# Supplementary Note: Sequential mutation of a nanobody against an SCP2 domain-containing protein

Target, an SCP2 domain-containing protein from the TACK group (the chain shown may be one domain of it): MSSFEALDGIVKKVQSNPGLLQEFRKFSGKIFQFSLKEGDAFHLSIGPDGTPMLERGNHQSPSATITASDSALVDILTGKADAVQSFFMGKVKVSGDLMSVQGLVNLLKKIR

Starting design, a nanobody of 120 residues: QVKLQQSGGGLVQPGGSLRLSCAASESISGQYAMGWYRQAPGNQRELVATIFSNGGTHYADSVKGRFTISRDNAKNTVYLQMNNLEPGDTAVYYCNLKYLDPSFGLLTYWGQGTQVTVSS

Modelled complex:
């Protein structure tokens, strides 16, 4: 299972749950770029109503860029690794809006 | 501005023990990593041990089983218990805090350094 597939599963849960969708509204307009050491890049865009959209490729103007290996992201998304530890140990690098990435991680942790 | 005040260290024989302390000047809320690096003469500074805001820990392979990192939240202080010390542990030990500030992002602070010497 790739990090894209893992995140897509979570995105579909949010899209079908009005309560989760409302929690995502605080990220309205944010774009989270995922830059993988291996595998294709993708990005998560949050619409005005909080709707998350996951698309392959690079966005021209992301709010934040998350850089990691595919396996490191899978481990975080599936709960096998802690995001905070992974960040401070350098397994995940973040540029741009670091606070929004932290908020996203906290919310994804609750959903999983 | 957070300041880190280190204490402990000194001269000890092989097999001995020391306890290092590092007190932060203010309470740290939110996401952080706090711990110890060390630097021997002629070497690069290397990570020794880290405790994270969520309670997790990490140790360099060279110190696993001998060193223990812990925290007293009431005192904003981390401790490094160093047991069964070896001459290779001789270095200046630096306390380090990486803190994720809501306004300024990732901030990094260093203590002043504490000499640990293991010699017969």
């Amino acid at each position: 299972m790739s990090s894209f597939e893992a995140l897509d599963g979570i995105v579909k849960k949010v899209q079908s749950n009005p309560g989760l969708l409302q929690e995502f509204r605080k990220f309205s307009g944010k774009i989270f770029q995922f830059s993988l050491k291996e595998g294709d890049a993708f990005h998560l865009s949050i619409g005005p109503d909080g709707t998350p959209m996951l698309e392959r490729g690079n966005h021209q103007s992301p709010s934040a860029t998350i850089t990691a290996s595919d396996s490191a992201l899978v481990d975080i998304l599936t709960g096998k690794a802690d995001a905070v530890q992974s960040f401070f140990m350098g397994k995940v690098k973040v540029s741009g809006d670091l606070m929004s990435v932290q908020g996203l991680v906290n919310l994804l942790k609750k959903i999983r | 501005q957070v300041k880190l005040q280190q204490s402990g260290g000194g001269l000890v024989q092989p097999g001995g023990s020391l306890r290092l302390s590092c007190a932060a000047s203010e309470s740290i809320s939110g996401q952080y990593a706090m711990g110890w690096y060390r630097q021997a003469p002629g070497n690069q500074r290397e990570l020794v041990a880290t405790i994270f805001s969520n309670g997790g820990t990490h140790y360099a392979d060279s110190v696993k089983g001998r060193f223990t990192i812990s925290r007293d939240n009431a005192k904003n202080t981390v401790y490094l218990q160093m047991n069964n010390l070896e001459p290779g542990d001789t270095a200046v030990y630096y306390c380090n805090l990486k803190y994720l500030d809501p306004s300024f992002g990732l901030l990094t602070y260093w203590g002043q350094g504490t000499q640990v010497t293991v010699s017969s």

Residues were numbered sequentially along each chain, not by an antibody scheme. Structures were computed, and whether a mutation helped, hurt or made no difference was likewise a computed judgement; nothing was measured.

The site on the target was mostly helical and largely greasy: V84, F87, F88, M89, L98 and M99, with Q85 and Q102 adding polar groups and D82, in a loop, a negative charge. In the starting design, binder residues Q31 and A33 (CDR1) lay against F88, and Q31 also reached V84. F52 (CDR2) covered Q85, F88 and M89, while H58 (CDR2) and L47 (framework) rested on M89. From CDR3, K98 met F88, L100 met L98 and Q102, and L106 met F87 and F88. This design was the first current lead.

Trial 1. The mutations were Y32F in CDR1 and N54T, G56L and H58N in CDR2. Predicted binding verdict, the four together in the binder: worsened. In the current lead, H58 lay against target M89, while Y32 grazed F88, N54 grazed D82 and Q85, and G56 grazed Q85. The variant gave no reliable placement on the target, so no new contacts could be read. Asparagine is shorter than histidine and may have covered M89 less well, but the four changes were not separated. The starting design stayed in place.

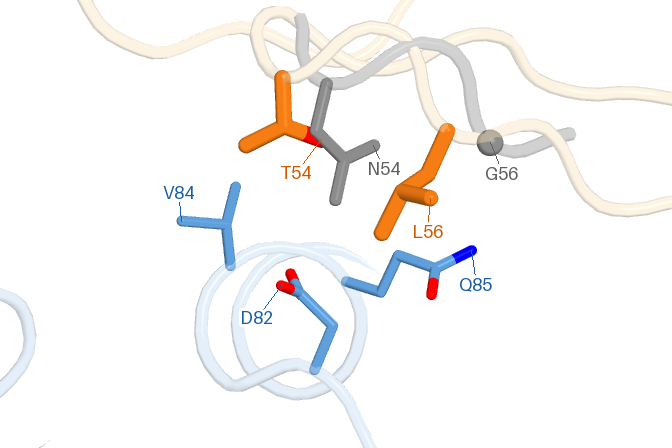
Close-up of N54T and G56L, with the old side chains in gray, the new ones in orange and target residues D82, V84 and Q85 in blue. Here and below, any dashes link polar atoms that lie close in one sampled model; only those that persist from model to model count as bonds in the text.

Trial 2. The mutation was F52T, in CDR2. Predicted affinity after F52T stood below that of the current lead. F52 had spread over target Q85, F88 and M89, and with threonine the modelled complex was no longer trustworthy. Threonine is smaller, more polar and has no aromatic ring, which probably left this greasy patch poorly covered. The mutation was not kept.

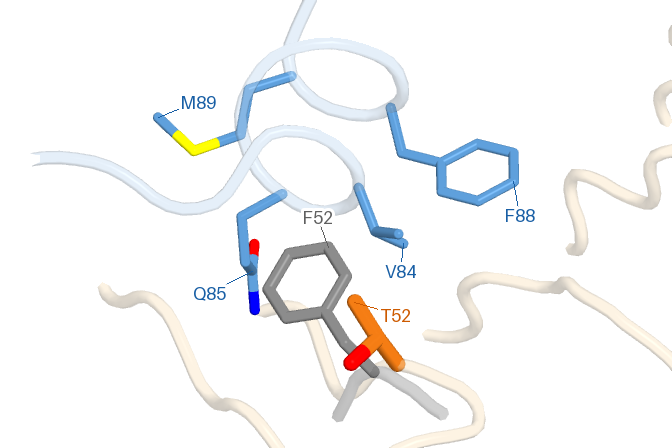
Close-up of F52T with target residues V84, Q85, F88 and M89.

Trial 3. The mutation was L106Y, in CDR3. The L106Y variant's affinity probably stayed level with that of the current lead. Leucine had rested on target F87 and F88, and tyrosine rested on the same pair, while the neighboring L100 gained contact with F88. Both side chains can offer a greasy surface to two phenylalanines, which may be why the swap was neutral. The current lead did not change.

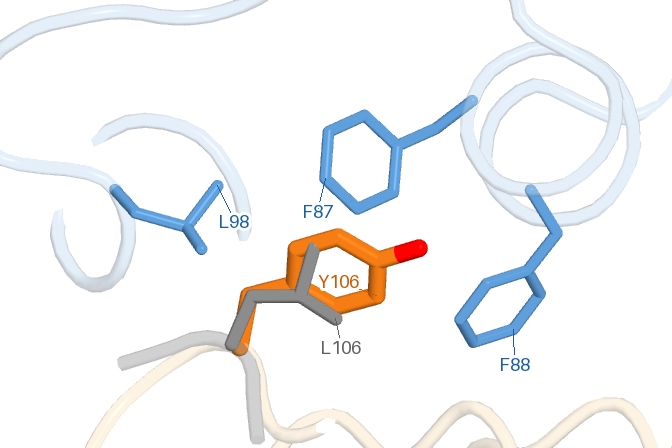
Close-up of L106Y with target residues F87, F88 and L98.

Trial 4. The mutation was S103N, in CDR3. Predicted binding verdict, S103N in the binder: steady. Neither the serine nor the asparagine held a lasting contact with the target, and both are small and polar, so little change would be expected. The starting design remained the current lead.

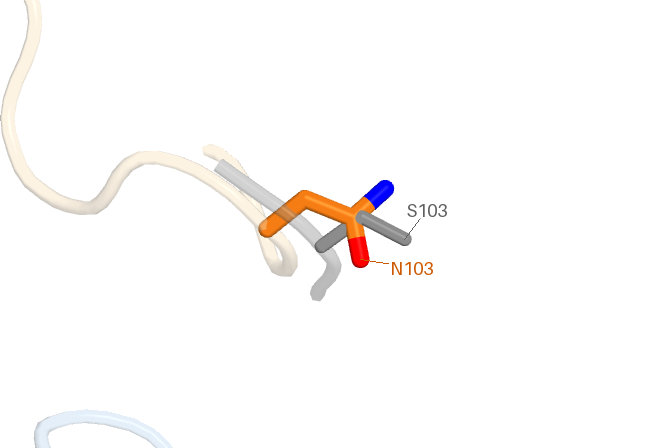
Close-up of S103N, where no target residue is close enough to be drawn.

Trial 5. The mutations were S53D in CDR2 and P102G, G105T and L106Y in CDR3. Predicted affinity after the four mutations stood above that of the current lead. D53, like S53, made no steady contact. P102 and G105 had only brushed target M99 and L98, and their replacements lost even that. Y106 kept F87 and F88. Elsewhere, L100 moved from L98 onto V84 and F88, and F104 settled on M99. Glycine is more flexible than proline and may have let CDR3 resettle. L106Y alone had been neutral, so the gain needed something more, but which change supplied it was not isolated. All four were carried forward in a new lead.

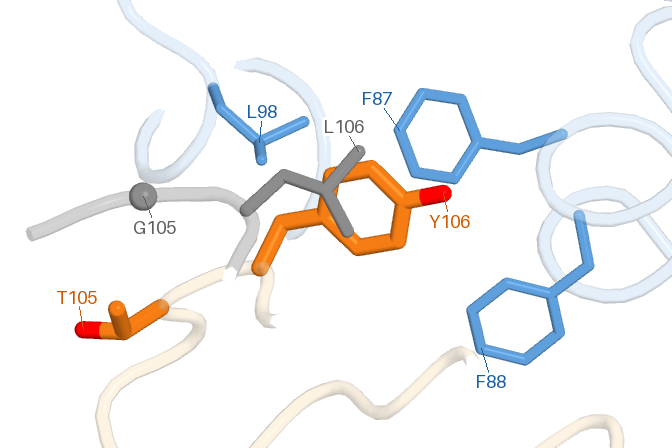
Close-up of L106Y and G105T with target residues F87, F88 and L98.

Trial 6. The mutation was K98P, in CDR3. The K98P variant's affinity probably sank far below that of the current lead. K98 had lain along target F88, and no dependable placement survived the change. Proline is short and rigid, so it probably could not replace the long lysine side chain there. K98 was retained.

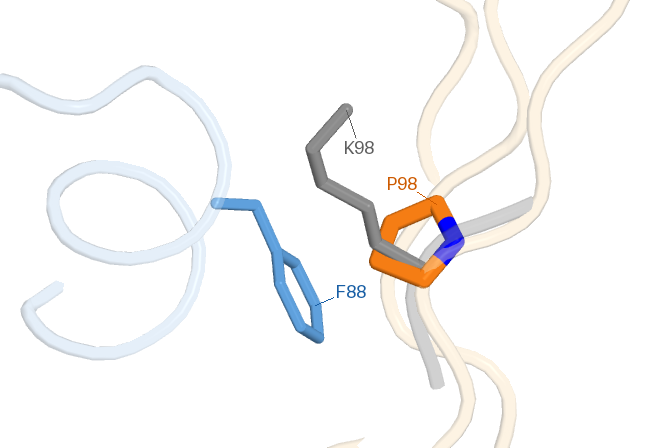
Close-up of K98P, with the variant laid onto the earlier design's pose and target residue F88 shown.

Trial 7. The mutations were Q31P in CDR1 and F52I and H58Y in CDR2. Predicted binding verdict, the three together in the binder: much worsened. Q31 had touched target V84 and F88, F52 had covered Q85, F88 and M89, and H58 had rested on M89. The model could not place the variant with confidence. Isoleucine is greasy but not aromatic, so the loss of the F52 ring may have contributed, though this trial could not separate the three. The lead from trial 5 stood.

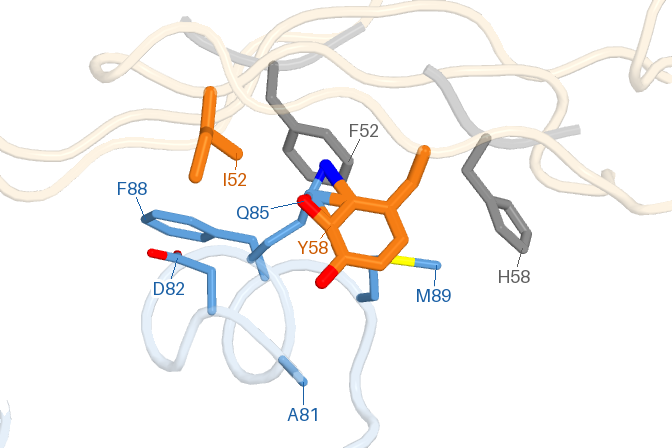
Close-up of F52I and H58Y with target residues A81, D82, Q85, F88 and M89.

Trial 8. The mutation was Y106F, in CDR3. Predicted affinity after Y106F stood level with that of the current lead. Phenylalanine held the same two target residues as tyrosine, F87 and F88, although L100 nearby lost V84. The two side chains differ only by a hydroxyl, which seemingly mattered little here. Y106 was kept.

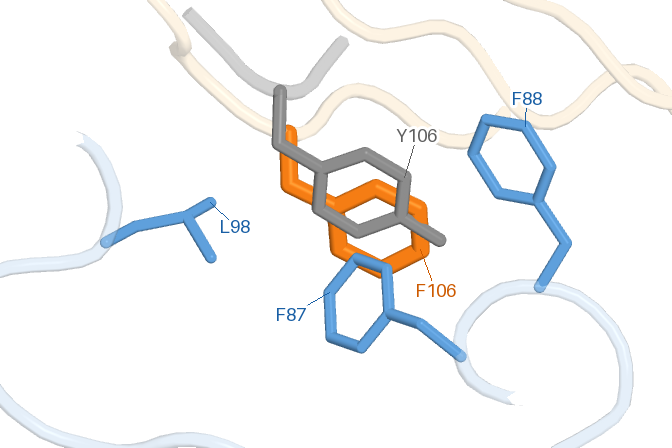
Close-up of Y106F with target residues F87, F88 and L98.

Trial 9. The mutations were Y32I in CDR1 and L100I and S103I in CDR3. The triple variant's affinity probably sank far below that of the current lead. L100 had rested on target V84 and F88, Y32 had only grazed F88, and S103 had no steady partner. Afterwards the binder had no well-defined position on the target. Isoleucine lacks tyrosine's ring and hydroxyl, a possible cost at position 32, but the trial did not show which change did the harm. None was adopted.

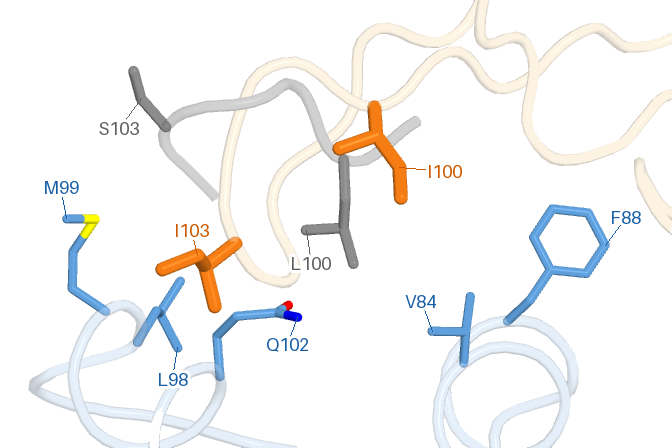
Close-up of L100I and S103I with target residues V84, F88, L98, M99 and Q102.

Trial 10. The mutation was F52I, in CDR2. Predicted binding verdict, F52I in the binder: much worsened. This isolated one of the changes from trial 7, and it was damaging by itself. The phenylalanine's contacts with target Q85, F88 and M89 gave way to an unreliable model. Isoleucine is greasy too, so the aromatic ring itself probably mattered. F52 stayed.

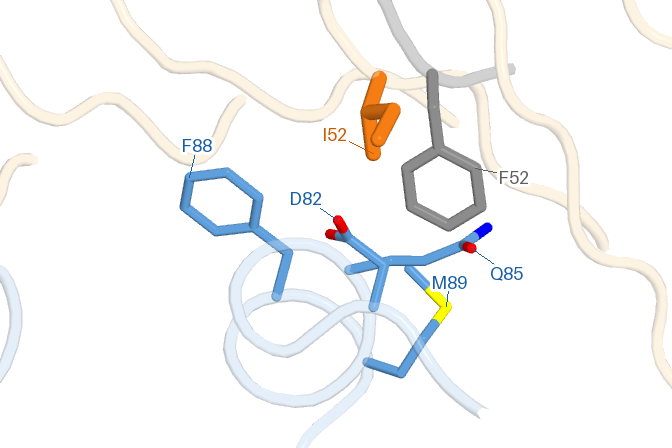
Close-up of F52I with target residues D82, Q85, F88 and M89.

Trial 11. The mutation was Y99I, in CDR3. Predicted affinity after Y99I stood far above that of the current lead. Residue 99 itself changed little, since both side chains only grazed target F88. Its neighbors shifted more: S103 gained L98, and F104 exchanged M99 for F87 and V94, while Q31 loosened from V84. A rearranged CDR3 may underlie the gain, but the contacts do not fully explain its size. The variant became the current lead.

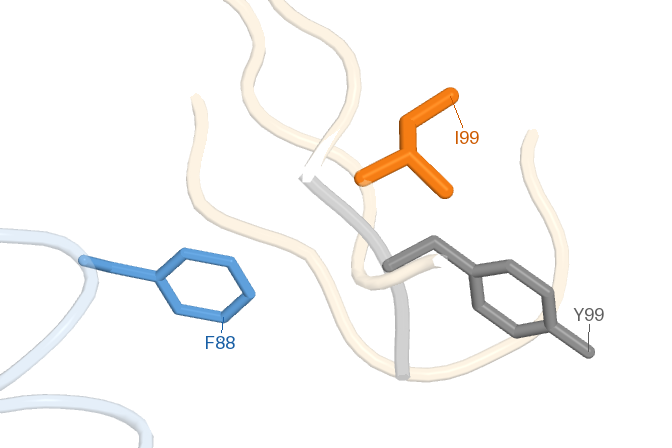
Close-up of Y99I with target residue F88.

Trial 12. The mutations were F52H in CDR2 and L100Y and S103K in CDR3. The triple variant's affinity probably sank far below that of the current lead. F52 had covered target Q85, F88 and M89, L100 had met V84 and F88, and S103 had met L98, M99 and Q102. None of this could be traced in the variant, whose placement was uncertain. Histidine is more polar than phenylalanine and probably suited the greasy patch less, though the three effects remained mixed. The lead from trial 11 was retained.

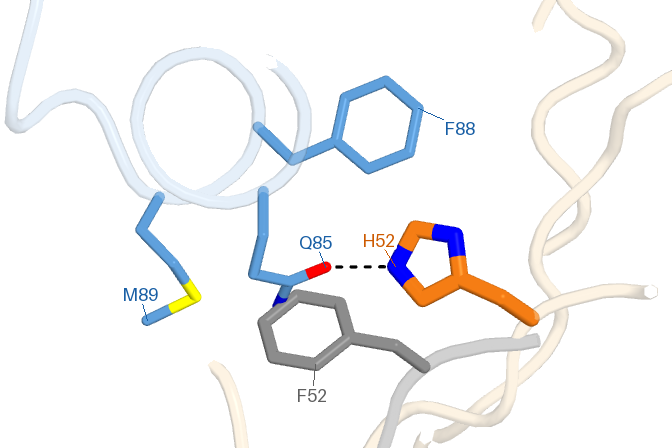
Close-up of F52H with target residues Q85, F88 and M89.

Trial 13. The mutations were Q31R in CDR1 and S103N and F104G in CDR3. Predicted binding verdict, the three together in the binder: improved. R31 formed a salt bridge with target D82 and lay firmly on V84 and F88, which Q31 had only skimmed. N103 touched M99 and Q102 more lightly than S103 had. G104 gave up F104's contacts with F87, V94 and V101, but its backbone hydrogen-bonded to Q102, as did that of D101, and L100 reached L98 and Q102. The pairing of opposite charges at D82 probably helped, although no single mutation was isolated. All three entered the new lead.

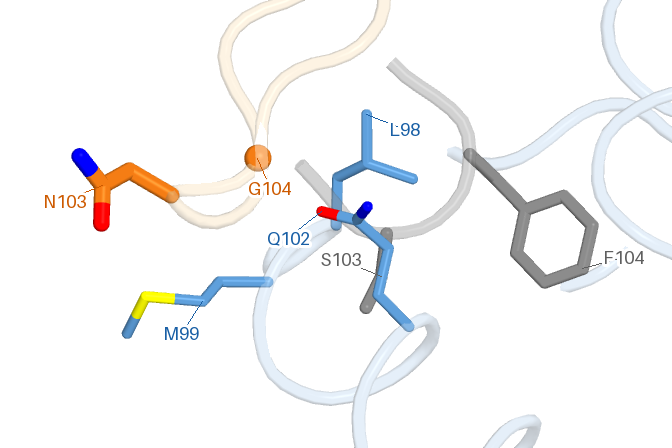
Close-up of F104G and S103N, with the old binder laid onto the new pose and target residues L98, M99 and Q102 shown.

Trial 14. The mutations were T50I, F52L and N54G in CDR2 and G102D in CDR3. Predicted affinity after the four mutations stood far below that of the current lead. I50 lost target M89 and merely grazed F88, L52 kept only Q85, and G54 lost N54's hydrogen bond to Q85. D102 still grazed Q102 but no longer M99, and L47 came away from M89. Leucine has no aromatic ring and glycine no side chain to bond with, so both may have weakened CDR2's hold. The four were rejected together.

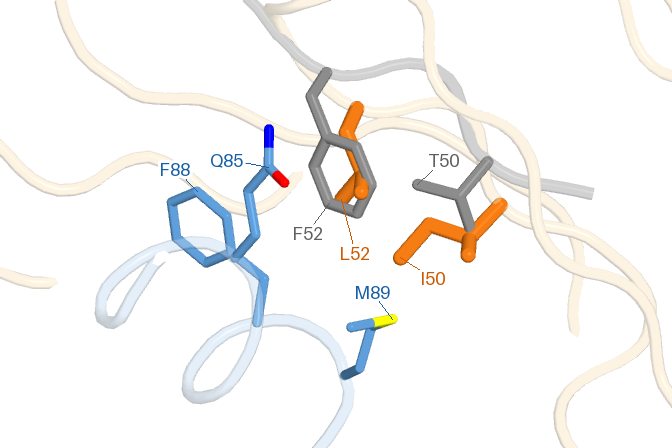
Close-up of F52L and T50I with target residues Q85, F88 and M89.

Trial 15. The mutation was N54D, in CDR2. The N54D variant's affinity probably sank far below that of the current lead. N54 had hydrogen-bonded to target Q85, whereas D54 had no steady contact and the whole binder sat differently. Aspartate replaces asparagine's neutral amide with a negative charge, which probably did not suit this spot. N54 was kept.

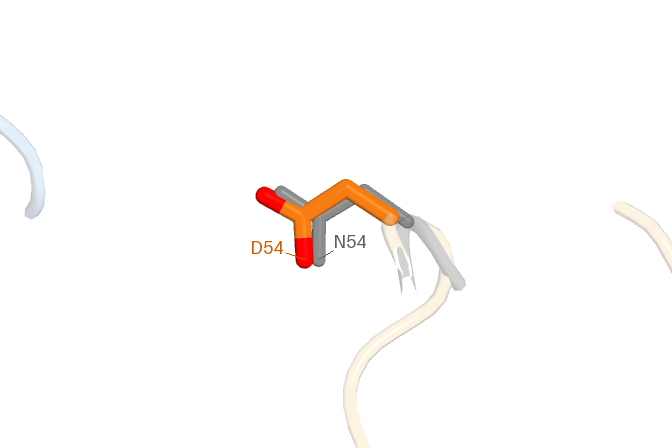
Close-up of N54D, with the old binder laid onto the new pose and no target residue close enough to be drawn.

Trial 16. The mutation was Y32L, in CDR1. Predicted binding verdict, Y32L in the binder: much worsened. Y32 had only skimmed target F88, yet the variant could not be placed reliably. Leucine lacks the ring and hydroxyl of tyrosine, but so slight a contact does not explain so large a loss. Y32 remained.

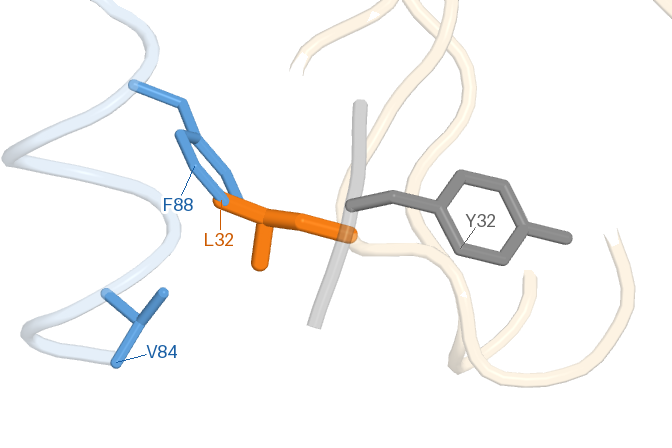
Close-up of Y32L, with the variant laid onto the earlier design's pose and target residues V84 and F88 shown.

Trial 17. The mutations were A33S in CDR1, H58D in CDR2 and G102D in CDR3. Predicted affinity after the three mutations stood far below that of the current lead. A33 had rested on target F88 and H58 on M89, while G102 had grazed M99 and Q102; no credible arrangement replaced these. A charged aspartate is probably a poor partner for greasy M89, but the three were not tested apart. The lead from trial 13 was unchanged.

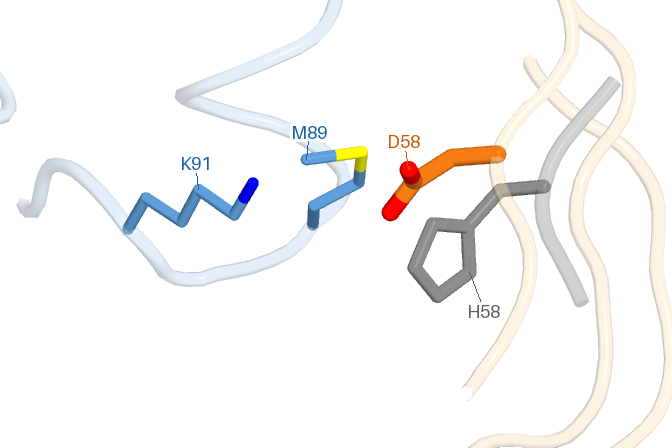
Close-up of H58D with target residues M89 and K91.

The overall best was therefore the design from trial 13, predicted to bind far better than the starting design. It carried Q31R, S53D, Y99I, P102G, S103N, F104G, G105T and L106Y: QVKLQQSGGGLVQPGGSLRLSCAASESISGRYAMGWYRQAPGNQRELVATIFDNGGTHYADSVKGRFTISRDNAKNTVYLQMNNLEPGDTAVYYCNLKILDGNGTYLTYWGQGTQVTVSS

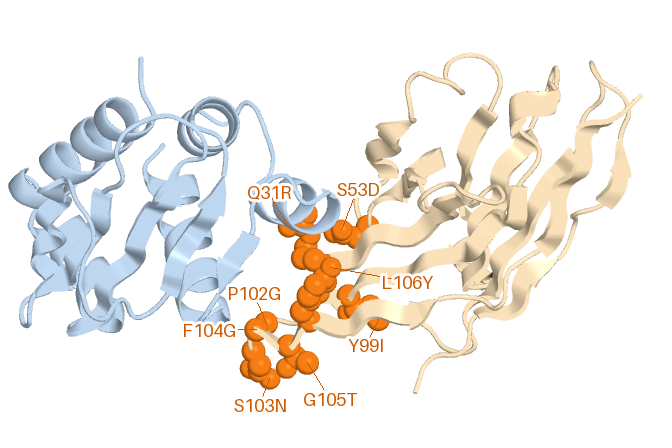
The whole final complex, with the target in pale blue, the binder in pale orange and the side chains that differ from the start as orange spheres.

What this target wants from a binder. The predictions favor an aromatic, greasy residue at binder position 52, over Q85, F88 and M89: F52 was the clearest anchor, and threonine and isoleucine each failed there alone. They also favor a neutral asparagine at 54 to bond with Q85, lysine rather than proline at 98 against F88, and tyrosine rather than leucine at 32, for reasons the contacts leave open. Position 106 accepted leucine, tyrosine or phenylalanine over F87 and F88. Isoleucine at 99 was strongly favored over tyrosine, apparently through its neighbors.

Other lessons are less certain because mutations came together. Arginine at 31 offers a charge partner for D82, and glycine at 104 accompanied backbone bonding to Q102. Leucine at 100, histidine at 58 and alanine at 33 are best left alone, since every trial that changed them lost ground in company. The predictions advise against trimming or polarizing the surface over F88 and M89, and against placing aspartate at 54; aspartate at 58 or 102 also looks risky.